Designing a minibinder for a DUF2283 domain-containing protein

The target is a DUF2283 domain-containing protein with this sequence: MKEPYLEVTFRHGQPLAAYLYLPRQQGEKSRKTAKAGQGLIIDFGESGNPIGIEITAPSNVTADDINCVLVKLGLSRISNKELAPLHAA

The minibinder starts from this sequence: DSVDVTVEFDPEHNVFVVDLRGRPVRPLRIHLRVGPLRLTIEIENDEDGDPIVRMAWSGDPSAVDPDVVRDAIARAIRAAQ

In silico complex, binder last:
């Protein structure tokens, strides 16, 4: 896995939650978390690097909110097109 | 008896939305490749017996004919039930 990708959880066609997978070693699991704002939680792997962002309330966050977190983590921004699924429904 | 599967492409949000209705589904995880698009679909039941669908994809969903992707998703889910 060499680039971020988005997972969306639906119930009855409505987004309940999402997860942004960040580049990680295969099989690397979350060891620590940190809040990154309302509805955003950063997962850190065994290496101490960020490996994912939990998006607990997709309707309450924007692409800019997520990209602000990514920049603060030293990561590249993700396009609005790639983050648009957060607001499907 | 079957699970009612609806798959629609939302061009405004560039996403395939999967809606499963009916009785509790058989939990499953499906990996699909449709052209350059790779999809992971995980289905489970919540505590009330309602289906929850987790979808992840790599690639641009709009880069593939949405009818082809929609049919592939629906067929894979129904076959796994």
């Amino acid at each position: 896995m060499k680039e971020p990708y988005l997972e969306v959880t639906f119930r009855h066609g409505q987004p309940l939650a999402a997860y942004l997978y960040l580049p990680r070693q295969q099989g690397e699991k979350s060891r620590k978390t940190a809040k990154a704002g309302q509805g955003l939680i950063i997962d850190f792997g065994e290496s101490g690097n960020p490996i994912g962002i939990e998006i607990t309330a997709p309707s309450n966050v924007t692409a800019d909110d997520i990209n602000c977190v990514l920049v603060k983590l030293g990561l590249s921004r993700i396009s609005n097109k790639e983050l648009a699924p957060l607001h499907a429904a | 008896d079957s699970v009612d599967v609806t798959v629609e492409f939302d061009p405004e949000h560039n996403v395939f939305v999967v809606d499963l209705r009916g009785r509790p589904v058989r939990p499953l995880r499906i990996h699909l490749r449709v052209g350059p698009l790779r999809l992971t679909i995980e289905i489970e039941n919540d505590e009330d017996g309602d289906p929850i669908v987790r979808m992840a994809w790599s690639g641009d969903p709009s880069a593939v004919d949405p009818d082809v992707v929609r049919d592939a998703i629906a067929r894979a889910i129904r076959a796994a039930q």

Every structure and outcome here is computed, so each verdict reflects a prediction and not a laboratory measurement.

What happens when Pro51Asn/Ile52Met changes two neighbors in the binder's fifth strand? Predicted binding is weaker than for the starting design. Originally, Pro51 brushes the target's Phe10, Arg11 and His12, and Ile52 lies lightly against its Thr9 and Phe10. The mutant cannot be placed reliably on the target, so its contacts are unknown. Both mutations replace a conformationally restricted residue with a more flexible one, which might loosen the strand, but this pair alone cannot show which matters. Neither is kept.

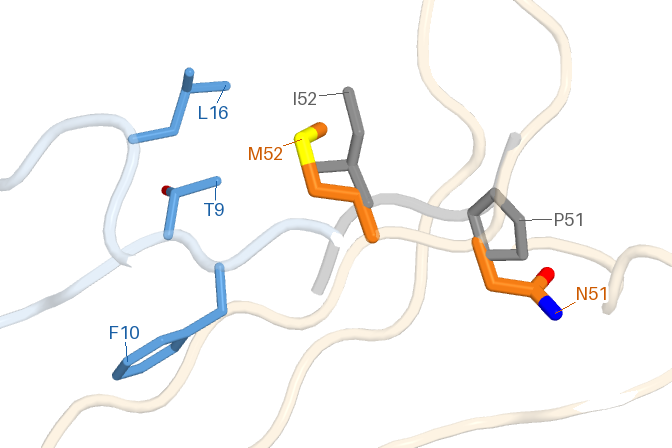
Pro51Asn/Ile52Met is shown near the target's Thr9, Phe10 and Leu16, with old side chains in gray, new ones in orange and target residues in blue. Each close-up shows one of several predicted models, with close polar atoms joined by dashes; the text follows the consensus of the predictions, so the two can differ.

How does Asn14Gly, in the binder's second strand, compare with the starting design? It is predicted to diminish binding. Asn14 rests against Lys81 in a target helix, and with glycine there the calculation finds no convincing arrangement of the complex. Glycine has no side chain to offer the lysine and also frees the backbone, and either effect could be responsible. Asn14 stays.

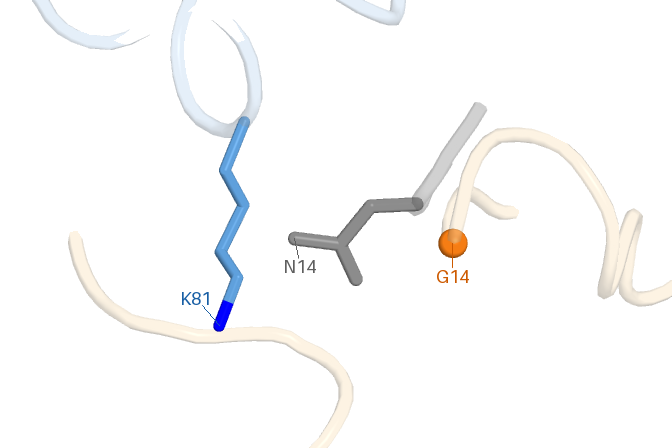
Asn14Gly is shown with the target's Lys81.

What about Val15Gln/Ala56Gly, which alters the binder's second and fifth strands together? This mutant ranks lower than the starting design. Val15 makes a nonpolar contact with the target's Pro85, while Ala56 nestles against its Tyr5 and Glu7. After the mutations, the binder's position is uncertain. A polar glutamine may be a poor partner for the proline ring, and glycine both removes a methyl group and tends to destabilize strands. Their effects cannot be separated, and both are dropped.

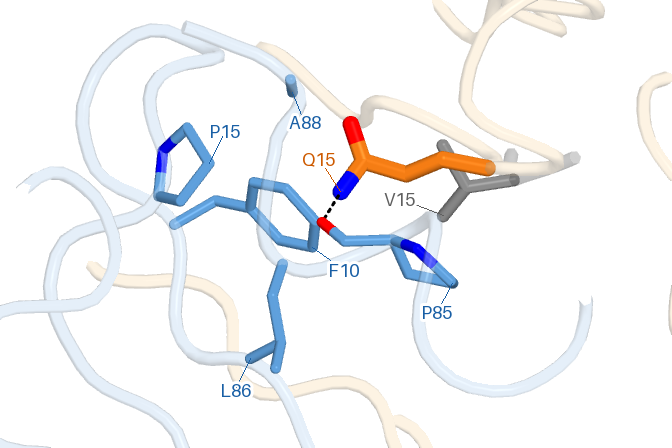
Val15Gln is shown among the target's Phe10, Pro15, Pro85, Leu86 and Ala88.

How does Pro51Asn fare on its own in the starting design? The calculation disfavors it. Once again no dependable complex emerges, so this mutation is enough to cause the trouble without Ile52Met. Because the binder's proline only grazes the target's Phe10, Arg11 and His12, its value may lie more in shaping the backbone than in direct contact. The starting design remains the best design so far.

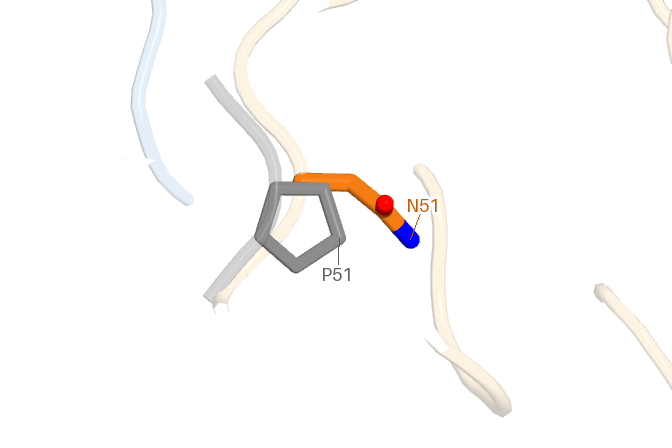
Pro51Asn is shown with the mutant laid onto the earlier design's pose, with no target residue near enough to draw.

What does Arg54His/Ser58Thr do, farther along the binder's fifth strand? It is predicted to strengthen binding. Arg54 lies across the target's Glu7 and Thr9 and forms a salt bridge with Glu7. His54 covers the same residues but trades the salt bridge for a hydrogen bond to Thr9. Ser58 has no consistent partner, whereas Thr58 just reaches the target's Tyr5, and the binder's Met55 now also leans on the target's Phe10.

The compact histidine may fit this surface well, and threonine's branched side chain generally suits strands, though neither mutation can take the credit alone. A design can evidently give up a salt bridge and still rank higher. Both mutations are carried forward in what is now the best design so far.

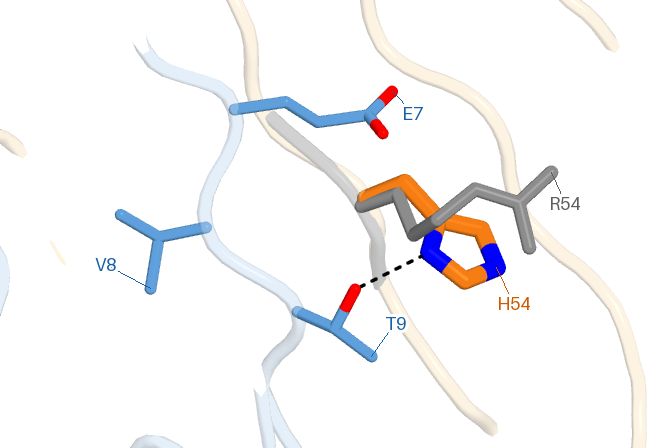
Arg54His is shown beside the target's Glu7, Val8 and Thr9.

With His54 and Thr58 in place, what is the effect of Pro51Asn? Predicted binding is weaker than for the best design so far. This time the complex can be read, and Asn51 skims the target's Phe10, Arg11 and His12 much as proline does. The losses lie elsewhere: the target's Lys81 no longer has its salt bridge with the binder's Asp60 or its hydrogen bond with Ser62. That would fit a role for proline in positioning the strand, with consequences beyond its far end. Pro51 is retained.

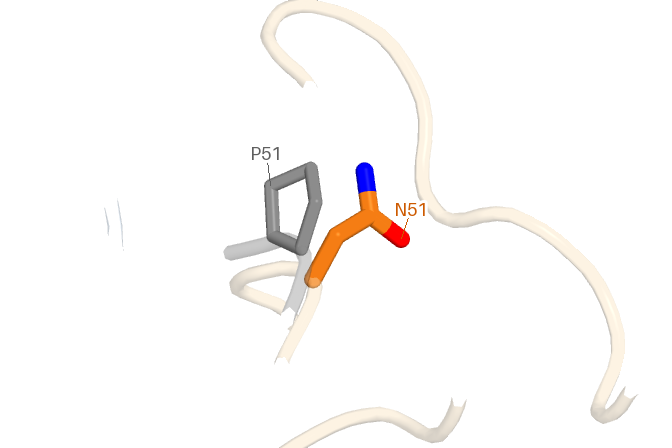
Pro51Asn is shown in close-up, with no target residue within drawing range.

Next comes Asp10Glu/Asp50Phe, in the binder's first and fifth strands; how does it rank? It ranks lower than the best design so far. Asp10 is only in slight contact with the target's Ala88 and Ala89, and the longer Glu10 gains a hydrogen bond to the backbone of Ala89. Phe50 lies against the target's Arg11 and His12, but it cannot form the salt bridge that Asp50 makes with Arg11.

Other contacts disappear too: binder Arg21 with target His12, binder Met55 with target Phe10, and binder Ser62 with target Lys81. Replacing an acid with a bulky ring beside a positively charged arginine is a plausible cause, although Glu10 may share the blame. Neither mutation is adopted.

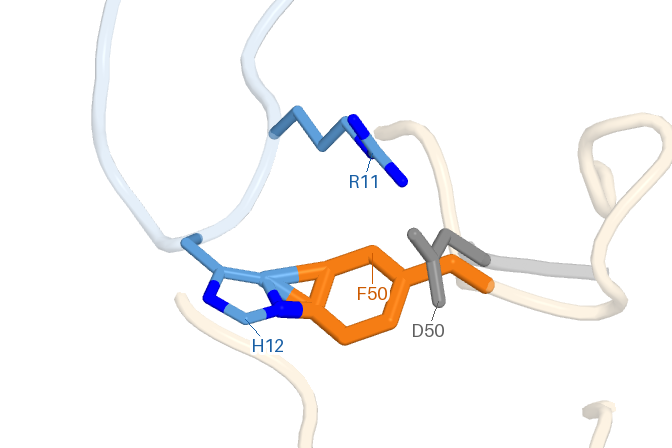
Asp50Phe is shown next to the target's Arg11 and His12.

What if Glu12Arg reverses a charge in the loop after the binder's first strand? The reversal is predicted to weaken binding. Both glutamate and arginine make only glancing contact with the target's Ala84, so the contacts do not explain the result. A less favorable charge balance near the target's Lys81 and His87 is one possibility. The design keeps Glu12.

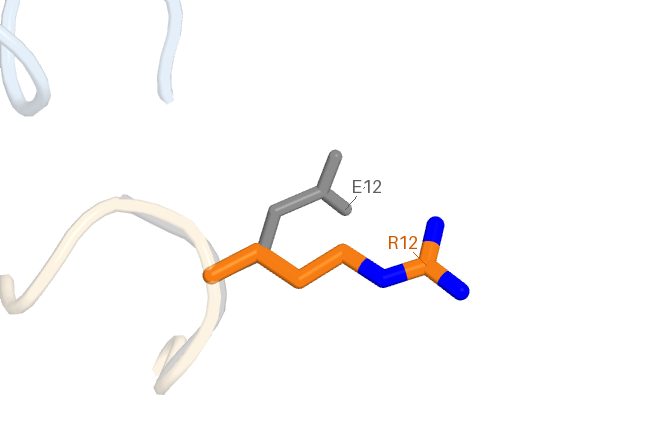
Glu12Arg is shown without target residues, as none is close enough to draw.

And what about Pro11Ala, next door in the same binder loop? This mutation is predicted to boost binding. Neither proline nor alanine engages the target consistently, and the hydrogen bond from binder Ser62 to target Lys81 is actually lost, so the contacts give no reason for the gain. Alanine may let the loop settle more comfortably, but that is conjecture. Ala11 joins His54 and Thr58 in the best design so far.

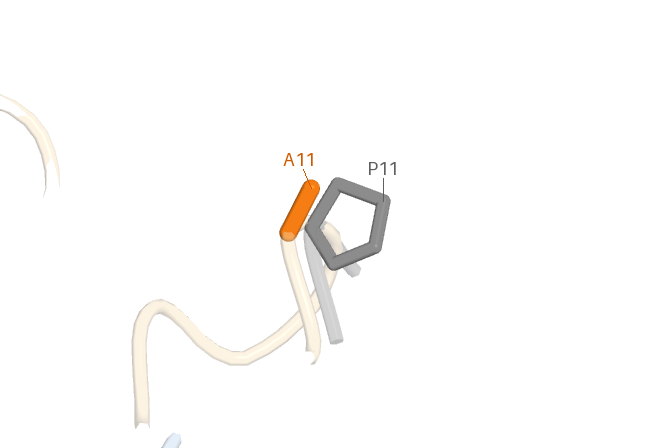
Pro11Ala is shown in a view with no target residue nearby.

How much does His31Glu, in the binder's third strand, matter? Predicted binding is much weaker. Neither side chain has a lasting contact with the target, which leaves the large drop unexplained at the interface. The added negative charge might disturb the binder's own sheet or its overall electrostatics. A position away from the target is not necessarily free to change, and His31 is kept.

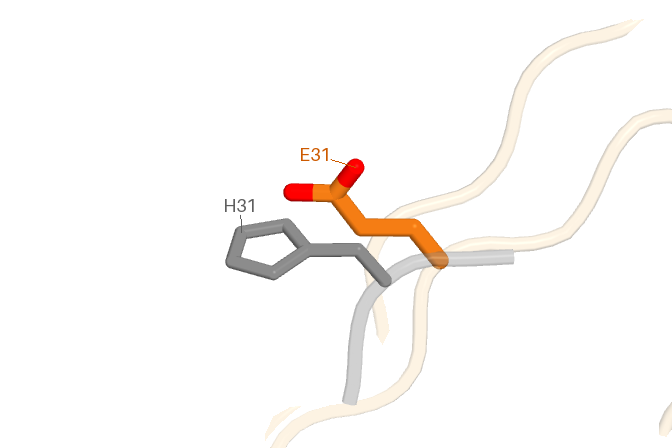
His31Glu is shown on the binder, too far from the target for any of its residues to be drawn.

What does Ile52Met do as a single mutation in the binder's fifth strand? The calculation disfavors it relative to the best design so far. Here Ile52 sits against the target's Arg11, whereas Met52 turns to its Thr9, and the salt bridge between binder Asp50 and Arg11 disappears. The stiff, branched isoleucine may help hold the arginine where the acid can reach it, a job the flexible methionine seems to do less well. Ile52 stays.

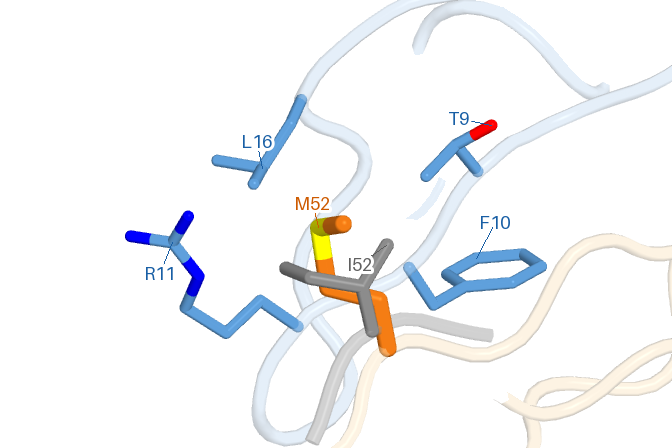
Ile52Met is shown with the target's Thr9, Phe10, Arg11 and Leu16.

Where does Asp19Asn/Thr58Glu, in the binder's second and fifth strands, leave the design? It ranks far lower. Asp19 fits against His12 and Gly13 in a target loop, but Asn19 makes only faint contact with them, and the binder's Arg21 also loses its hold on His12. Meanwhile Thr58, which rests on the target's Tyr5 in the best design so far, gives way to a glutamate with no regular partner.

Aspartate's charge may help organize Arg21 and the histidine, and a short threonine probably suits the tyrosine ring better than a long acid does. The large drop cannot be assigned to either mutation, and both are discarded.

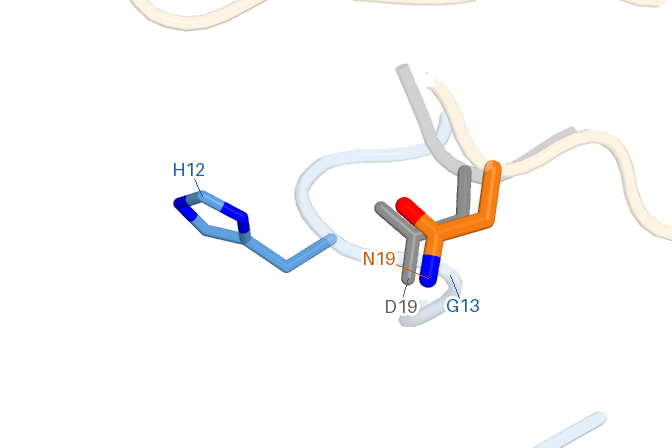
Asp19Asn is shown near the target's His12 and Gly13.

What follows from Phe16Tyr/Met55Glu, again in the binder's second and fifth strands? The pair is predicted to diminish binding sharply. Phe16 only brushes the target's Phe10. Met55 is more involved, forming a backbone hydrogen bond with the target's Val8 while its side chain lies against Phe10. No trustworthy placement is found for the mutant. Both mutations bring polar groups toward a hydrophobic patch, where burying glutamate's charge would probably be especially costly, although its effect is not isolated. Neither is carried forward.

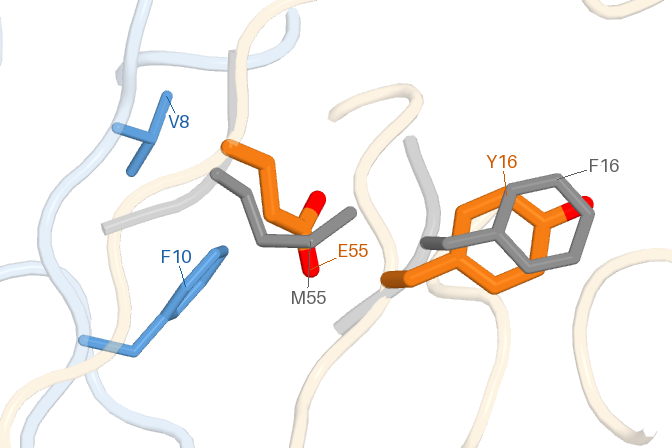
Phe16Tyr/Met55Glu is shown near the target's Val8 and Phe10, with the mutant laid onto the earlier design's pose.

How does the same binder position respond to Met55Val? Predicted binding is stronger. Valine preserves both the backbone hydrogen bond with the target's Val8 and the side-chain contact with its Phe10, and the binder's Trp57 now also settles against the target's Leu6. Valine is nonpolar like methionine but shorter and better suited to a strand, so it may steady the pairing of the two proteins and leave room for the tryptophan. Val55 becomes part of the best design so far.

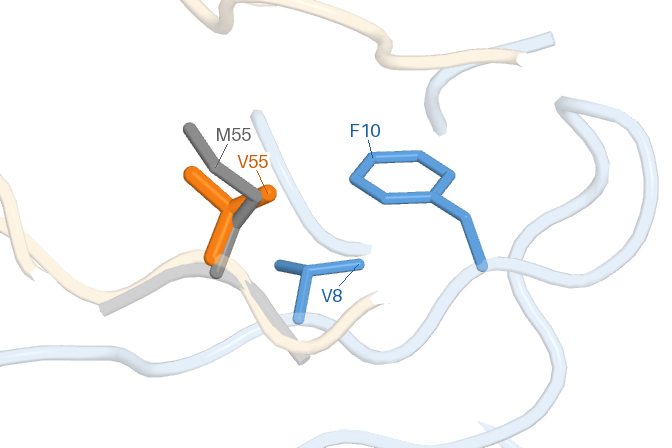
Met55Val is shown with the target's Val8 and Phe10.

What about Val53Gln, two residues earlier in that binder strand? The calculation strongly disfavors it. Val53 forms a backbone hydrogen bond with the target's Phe10, and with glutamine the binding arrangement becomes unclear. Glutamine has the same backbone groups, so the problem presumably comes from its long, polar side chain, which may fit poorly or support the strand less well. Val53 remains.

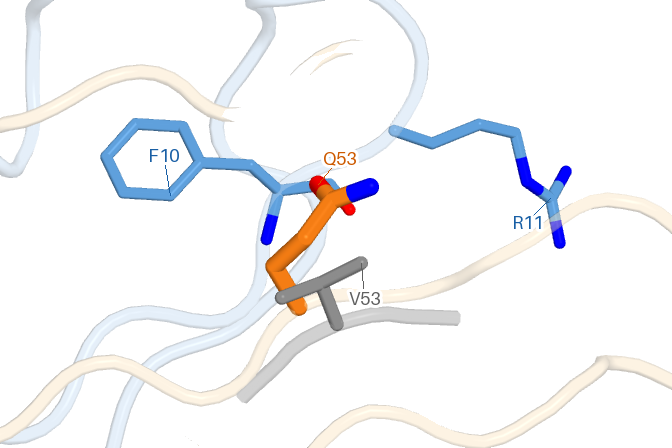
Val53Gln is shown beside the target's Phe10 and Arg11.

What happens when Leu20Val shortens a nonpolar side chain in the binder's second strand? It is predicted to weaken binding. Leu20 has a marginal contact with the target's His12, which Val20 does not maintain. Farther away, binder Asp50 loses its salt bridge with target Arg11, and binder Trp57 loses its backbone hydrogen bond with target Leu6. Such scattered losses suggest that leucine's bulk supports the binder's shape. Leu20 is kept.

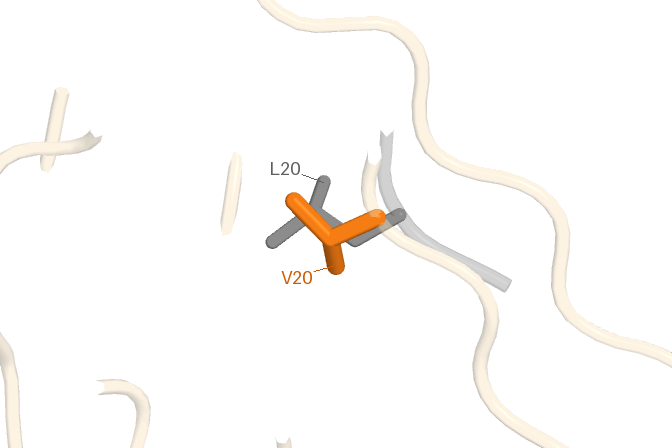
Leu20Val is shown in close-up, with no target residue close enough to appear.

The best design overall carries Pro11Ala/Arg54His/Met55Val/Ser58Thr. It ranks far higher than the starting design, and its interface is predicted with confidence. Its sequence is: DSVDVTVEFDAEHNVFVVDLRGRPVRPLRIHLRVGPLRLTIEIENDEDGDPIVHVAWTGDPSAVDPDVVRDAIARAIRAAQ

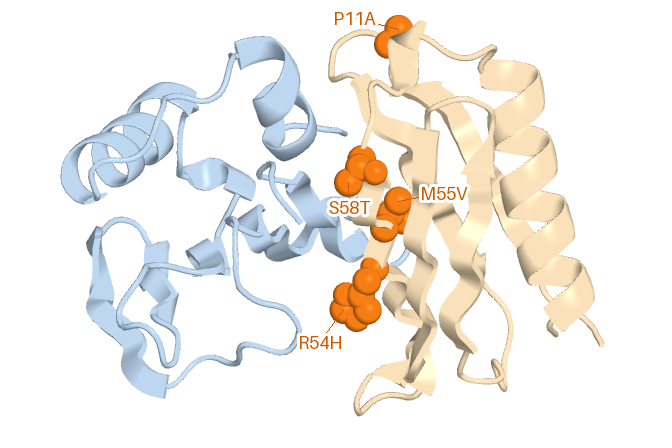
The whole final complex is shown with the target in pale blue, the binder in pale orange and the side chains that differ from the start as orange spheres.

For this target, the predictions favor a binder strand that pairs with the exposed target strand, with backbone hydrogen bonds from binder Val53, Val55 and Trp57 to target Phe10, Val8 and Leu6. Branched, nonpolar side chains suit binder positions 52, 53 and 55. His54 bonds to the target's Thr9, the small Ala56 and Thr58 meet its Tyr5, and the large Trp57 ring covers its Leu6, Val8 and Pro85.

Around that strand, the favored design offers acids to the target's positive charges: Asp46, Asp48 and Asp50 to Arg11, and Asp60, helped by the polar Ser62, to Lys81. The binder's Val17, Asp19 and Arg21 line the target's His12 and Gly13 loop, while the nonpolar Val15 meets target Pro85 and the His13 ring lies against target Ala84, His87 and Ala88.

The calculations also favor Ala11 and the retention of Glu12, Asn14, Leu20, His31 and Pro51 in the binder, though most of these make little direct contact. They argue against bringing polar side chains toward the target's Val8 and Phe10, and against glycine in the binder's contacting strands. With less certainty, since those mutations came in pairs, they also argue against giving up the binder's acids at positions 19 and 50.